The binder covered a surface of NACHT, LRR and PYD domains-containing protein 8, from Siluroidei, made up of a helix, the loops on either side of it and a short strand. This surface mixed aromatic and aliphatic side chains with polar and charged ones.

Target sequence: MQRNFQVWKSVSGKSCTDLVSALCTNPSHIRDLDLSRCELGDSGVEKLCDLMKKQECKLEKLELYYCRITDRCCATLTAALKLNSHLKYLDLRGNELGNSVTQLEKLLKCSGGQIQYDRSTRHNREETTCTVI

Starting minibinder, 79 residues: SRREALAILYEALDAALEMADKYYLNEETFNKVLAIYLRAAREEIARRYGADALSDETYRRVAEEYRRKFEELLRRRAQ

Co-folded model of the target and the binder:
Amino acid sequence: MQRNFQVWKSVSGKSCTDLVSALCTNPSHIRDLDLSRCELGDSGVEKLCDLMKKQECKLEKLELYYCRITDRCCATLTAALKLNSHLKYLDLRGNELGNSVTQLEKLLKCSGGQIQYDRSTRHNREETTCTVI
Amino acid sequence: SRREALAILYEALDAALEMADKYYLNEETFNKVLAIYLRAAREEIARRYGADALSDETYRRVAEEYRRKFEELLRRRAQ
């Protein structure tokens, strides 16, 4: 029995973004949100961040596995998380992220949260690109 | 076939109801989610079987069936 959003994922990223917008009308009951394999894209993450900034949002777990998002969204997520202290788990695996995810990781770990993402195969990249001096 | 087209429609609206259950949606939000899944189902059915595979009345009737299922879900949670 197939009961996940993925049965209908291929229609468009617009349908996924519309879904996020619909959920924004009553966010206080949403604690776990799994939009994995939804073609959300960076613009859809922007809408999701609008949801996360609402005072009534109590979102604790967010799964965005294989959502066609890029490194650009990490800055948007970081800004939203500075205003929302409830998120404790973020899964970004299956997306082509860059160095901006490191700041997001620091923010989540400082608040006691966890983040999953596809790490670079070369850990010897200079940390100076991610340091605040 | 029409039988297969109906199966797609029911599957899509089952998914809408599951989301309502998982995220404790209110009526306003459920109506929006239902409309999104209904549109997606109609587009997929048209792609596979043609725009006339199911009548507009059929879509309306099944959507109303799922609005009633949602009301039943809310009653069960009010216990």

The binder's first two helices enclosed the target's Trp8 and Leu19, with polar contacts to the target's Arg3, Asp18, Thr25 and Asp34 around them. Each candidate was made from the best design so far, called the working design, and compared with it. All structures and outcomes were computed, and none was measured.

## Candidate 1

Glutamate 18 was changed to aspartate, tyrosine 24 to threonine and threonine 29 to tryptophan. This variant was predicted to perform worse than the starting design. The shorter Asp18 lost a salt bridge to the target's Arg3, and Thr24 left the target's His29 to hydrogen-bond with its Asn26. Trp29 gave up a hydrogen bond to the target's Thr25 and took over the packing that binder Lys32 had supplied there.

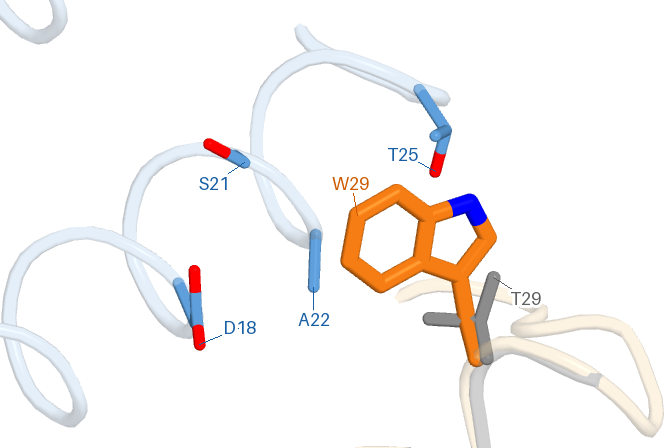
Threonine 29 to tryptophan near target Ala22 and Thr25, with the old binder laid onto the new pose, the old side chain gray, the new one orange and target residues blue. In every panel, a dashed line is a polar contact in that particular model; only those that persist from model to model count as bonds in the text.

## Candidate 2

With alanine 40 changed to valine in helix 2, predicted binding was enhanced. Alanine had only grazed the target's Trp8 and Val11, whereas valine packed against Trp8, its extra methyl groups probably filling space beside the ring. Binder Arg39 also gained a hydrogen bond to the target's Ser15. The mutation was carried forward.

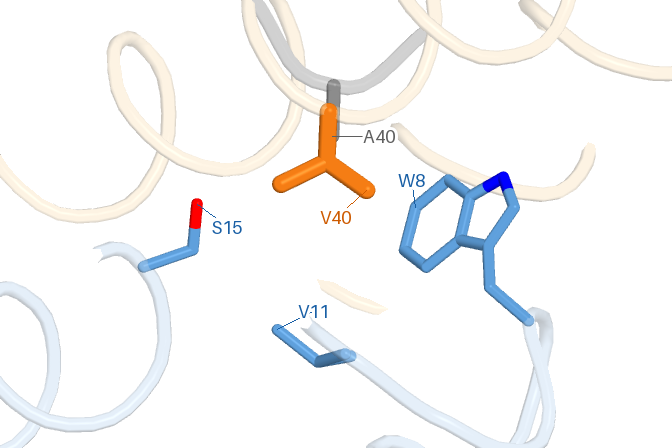
Alanine 40 to valine, with target Trp8, Val11 and Ser15.

## Candidate 3

Changing threonine 29 to tryptophan, tyrosine 37 to isoleucine and valine 40 to phenylalanine was expected to reduce affinity sharply. These helix 2 positions had engaged the target's Thr25, Trp8 and Leu19. The mutant could not be placed reliably on the target, so crowding by the new rings remained only a possible explanation.

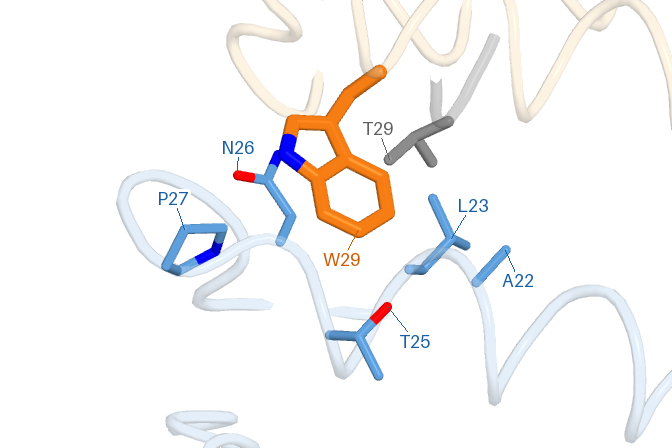
Threonine 29 to tryptophan, with target Ala22, Thr25 and Asn26.

## Candidate 4

Carrying arginine 77 to tryptophan, the modelled complex appeared less stable than that of the working design. Neither side chain at this helix 3 position kept contact with the target. Elsewhere, the target's Trp8 gained binder Ile8 as a partner and lost binder Tyr37, an exchange that did not clearly explain the decline.

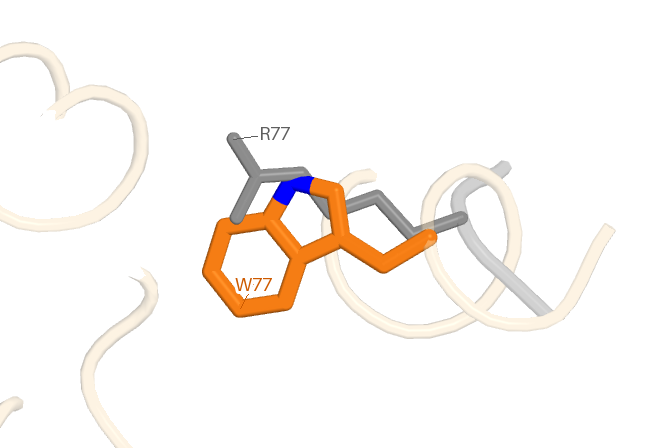
Arginine 77 to tryptophan, with no target residue near enough to draw.

## Candidate 5

Tyrosine 23 was changed to isoleucine, tyrosine 37 to asparagine and valine 40 to aspartate. In the prediction, this variant performed worse than the working design. The binder shifted, and Ile23 reached the target's Phe5 and Ile30 but lost tyrosine's hold on the strand from Asp32 to Asp34. Asn37 lost the target's Leu19 and scarcely met its Trp8. Asp40 hydrogen-bonded to the target's Ser15 but put a charge against Trp8, probably at a cost in desolvation.

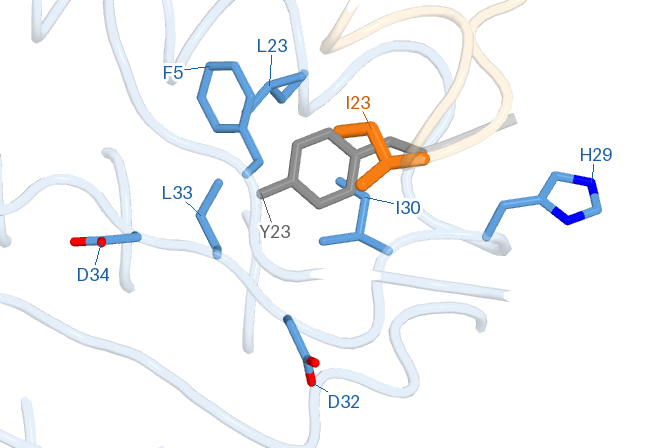
Tyrosine 23 to isoleucine, with target Phe5, Ile30 and Asp32 to Asp34.

## Candidate 6

With alanine 12 changed to leucine, tyrosine 37 to glutamine and glutamate 44 to phenylalanine, computed binding was reduced. Ala12 and Tyr37 had both rested against the target's Trp8. Leu12 made no lasting contact, Gln37 only brushed the target's Val7 and Leu19, and position 44 was unengaged before and after. Poorer enclosure of the tryptophan was a likely cause.

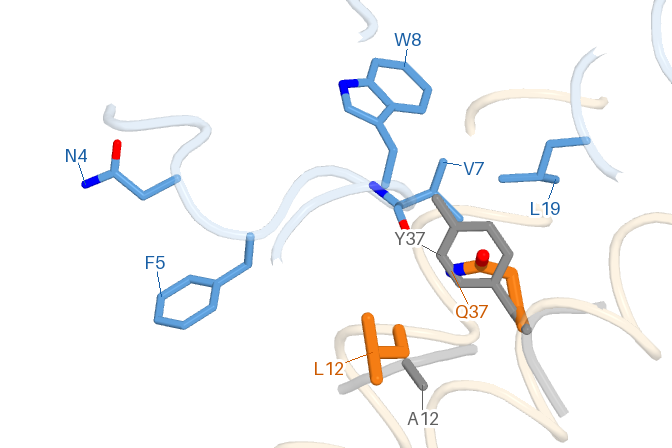
Tyrosine 37 to glutamine and alanine 12 to leucine, with target Val7, Trp8 and Leu19.

## Candidate 7

Incorporating alanine 15 to glycine, lysine 22 to tyrosine and isoleucine 36 to valine was predicted to boost affinity. In helix 1, Tyr22 packed against and hydrogen-bonded to the target's Asp32, which lysine had hardly reached. In helix 2, Val36 added the target's Ser15 and Leu19 to an existing contact with Asp18, suggesting a closer fit. These gains apparently outweighed a fainter contact between Gly15 and the target's Asn4, and the loss of binder Tyr23's hydrogen bond to the target's Asp34. All three mutations were kept.

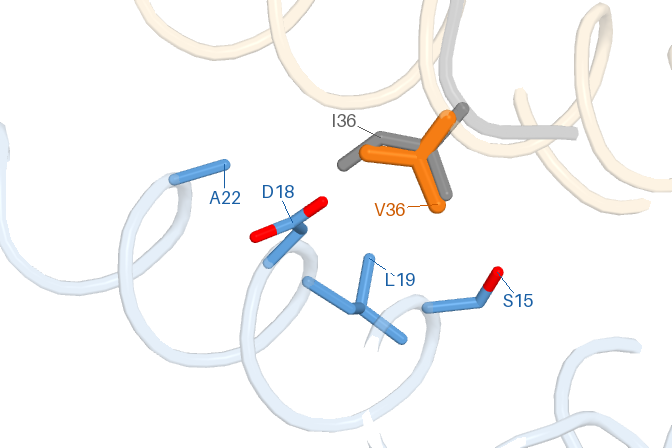
Isoleucine 36 to valine, with target Ser15, Asp18, Leu19 and Ala22.

## Candidate 8

Carrying methionine 19 to isoleucine, tyrosine 22 to serine and glutamate 44 to tryptophan, the modelled complex appeared far less stable. Flexible Met19 had spanned the target's Phe5 and Leu19, but branched isoleucine only skimmed its Leu23. Ser22, probably too short, lost the target's Asp32. Trp44 traded packing against the target's Trp8 for a hydrogen bond to its Ser10.

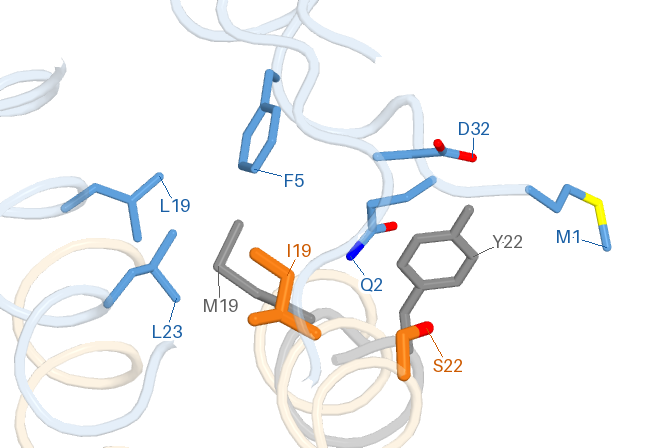
Methionine 19 to isoleucine and tyrosine 22 to serine, with target Phe5, Leu19, Leu23 and Asp32.

## Candidate 9

The threonine 29 to lysine variant was predicted to perform worse than the working design. Lysine still met the target's Thr25, packing against it and hydrogen-bonding to its backbone. However, binder Lys32 lost that same partner and binder Tyr22 lost the target's Asp32. Despite gains elsewhere, the longer side chain seemed to disturb an arrangement that compact threonine allowed.

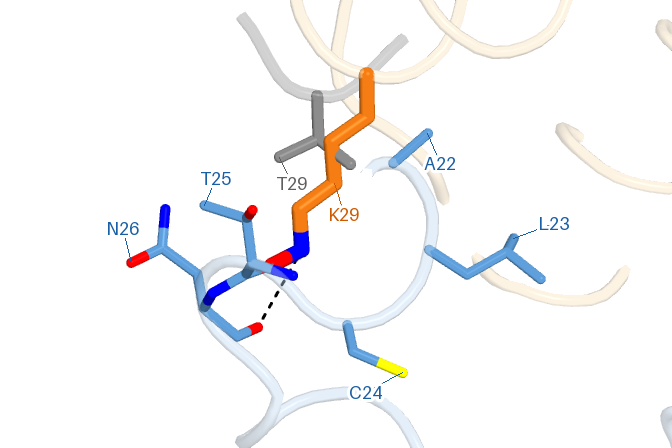
Threonine 29 to lysine, with target Ala22 through Asn26.

## Candidate 10

With tyrosine 24 changed to leucine, threonine 29 to tyrosine and lysine 32 to tyrosine, predicted binding was greatly reduced. Leu24 lost the target's His29, Tyr29 engaged its Asn26 instead of Thr25, and Tyr32 made only glancing contact with its Ala22 and Thr25. The binder moved, and its Met19 and Val33 came away from the target's Leu19. Changes at the edge had apparently loosened the hydrophobic centre.

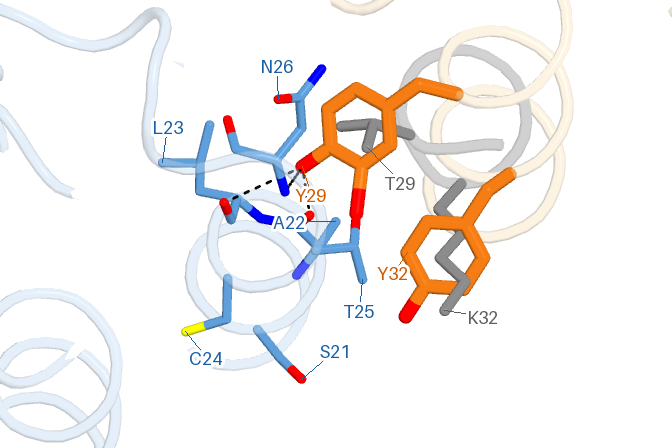
Threonine 29 and lysine 32 to tyrosine, with target Ala22, Thr25 and Asn26.

## Candidate 11

Changing tyrosine 22 to lysine, tyrosine 24 to arginine and valine 36 to isoleucine was expected to lower affinity greatly. Arg24 preserved packing with the target's His29, but Lys22 nearly lost the target's Asp32 and Ile36 lost its Ser15. Binder Met19 also left the target's Phe5. The two reversions supported the reading of candidate 7, although neither was isolated.

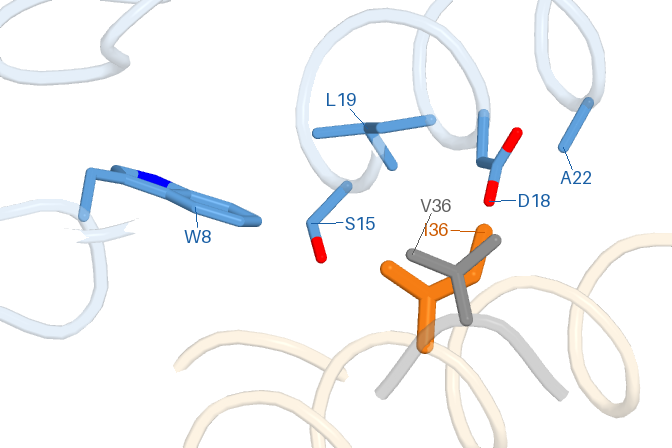
Valine 36 to isoleucine, with target Ser15, Asp18 and Leu19.

## Candidate 12

Carrying tyrosine 23 to phenylalanine, tyrosine 24 to arginine and valine 40 to alanine, the modelled complex appeared about as stable as that of the working design. Phe23 lost a hydrogen bond to the target's Asp32 backbone but packed against its Phe5, Ile30, Asp32 and Leu33, suggesting that the ring mattered more than the hydroxyl. Arg24 and Ala40 retained their predecessors' partners. New contacts, including a salt bridge from binder Glu11 to the target's Lys9, may have offset the removal of valine. The working design stayed unchanged.

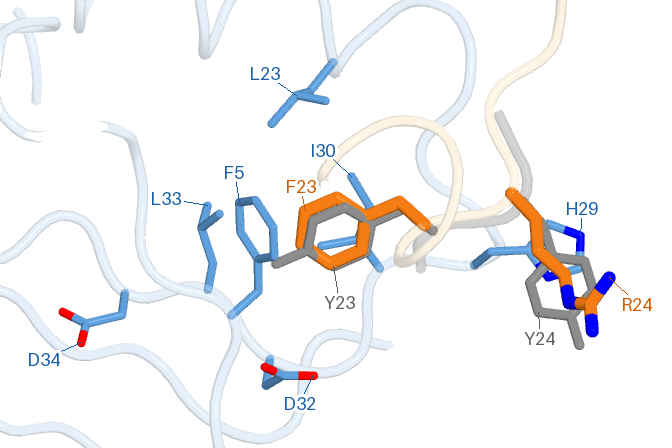
Tyrosine 23 to phenylalanine and tyrosine 24 to arginine, with target Phe5, His29, Ile30 and Asp32.

## Candidate 13

Threonine 29 was changed to phenylalanine, lysine 32 to valine and valine 36 to lysine. This variant was predicted to perform far worse. The original residues had lain along the target's helix from Ser15 to Thr25, and no dependable binding arrangement emerged for their replacements. Burying lysine's charge near the target's Leu19 may have contributed.

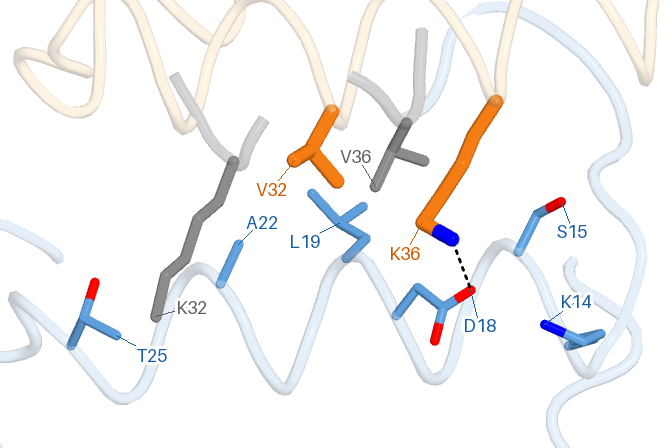
Valine 36 to lysine and lysine 32 to valine, with target Asp18, Leu19, Ala22 and Thr25.

## Candidate 14

With lysine 32 changed to isoleucine, arginine 39 to glycine and glutamate 44 to asparagine, computed binding fell steeply. Ile32 kept the target's Ala22 but lost its Thr25, and Asn44 lost the target's Trp8. Gly39 removed a salt bridge to the target's Asp18 and a hydrogen bond to its Ser15, and may also have loosened helix 2.

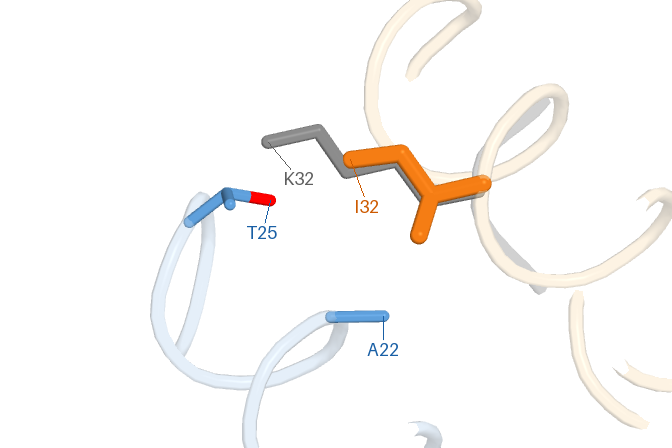
Lysine 32 to isoleucine, with target Ala22 and Thr25.

## Candidate 15

Incorporating serine 1 to glycine, leucine 25 to phenylalanine and arginine 77 to tryptophan was predicted to raise affinity. In the loop after helix 1, Phe25 settled against the target's Leu23, which leucine had only grazed. Positions 1 and 77 made no lasting target contact, while other contacts were both gained and lost. The larger ring at position 25 was the most plausible contributor, though it was not tested alone. All three mutations entered the working design.

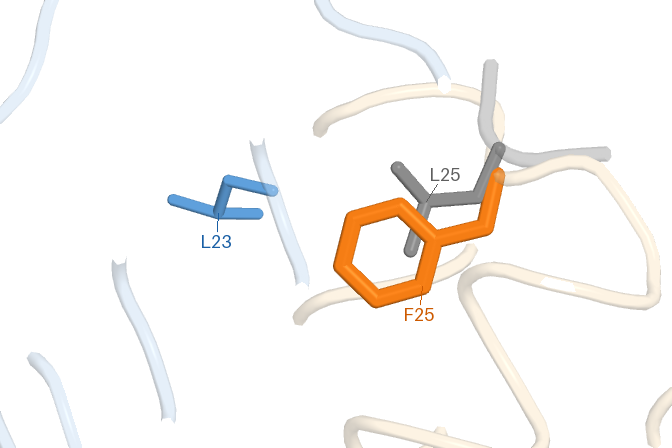
Leucine 25 to phenylalanine, with target Leu23.

## Candidate 16

Carrying arginine 39 to histidine, the modelled complex appeared less stable. Arginine had formed a salt bridge with the target's Asp18, despite lying near the like charge of its Lys14. Histidine, shorter and mostly neutral, merely brushed the target's Ser15. The salt bridge was probably worth more than relief from that repulsion.

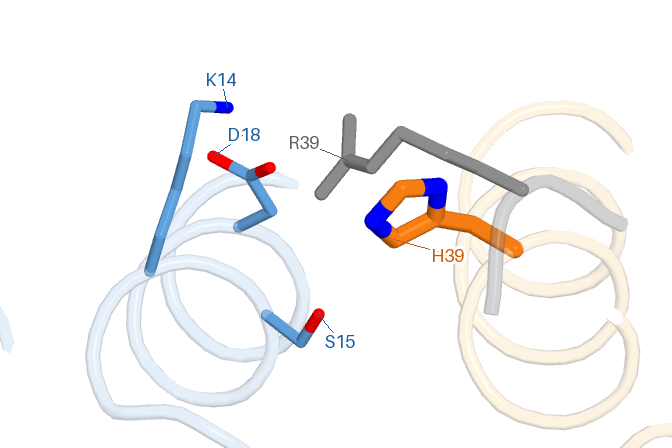
Arginine 39 to histidine, with target Lys14, Ser15 and Asp18.

## The resulting design

Candidate 15 was the best overall and was predicted to bind far better than the starting design. It carried Val40 from candidate 2, Gly15, Tyr22 and Val36 from candidate 7, and its own Gly1, Phe25 and Trp77.

Final sequence: GRREALAILYEALDGALEMADYYYFNEETFNKVLAVYLRVAREEIARRYGADALSDETYRRVAEEYRRKFEELLRRWAQ

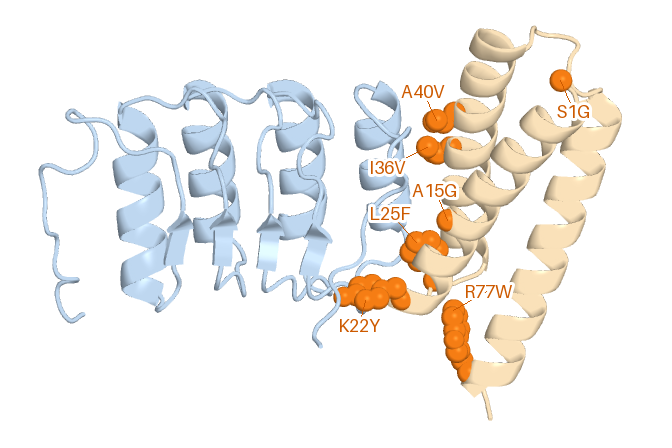
The final complex, with the target pale blue, the binder pale orange and side chains that differ from the start as orange spheres.

The predictions favored a close enclosure of the target's Trp8 by binder Ile8, Glu11, Ala12, Tyr37, Val40 and Ala41, with valine at position 40 supported by a single mutation. Flexible Met19 and compact Val33 covered the target's Leu19, and small Val36 fitted along its helix. Aromatic residues suited binder positions 22, 23 and 25, facing the target's Asp32, Ile30 and Leu23 respectively. Phenylalanine at 23 and arginine at 24 were tolerated in one combination.

Around this packing, the predictions favored a small hydrogen-bonding threonine at binder position 29 and a long lysine at 32, both against the target's Thr25, and arginine at 39 to pair with the target's Asp18. They disfavored candidates that put long or bulky residues at position 29, removed the rings at 22 or 37, placed charges at 36 or 40, or gave up the salt bridge at 39. Most of those changes came in combination, so their individual costs remained uncertain.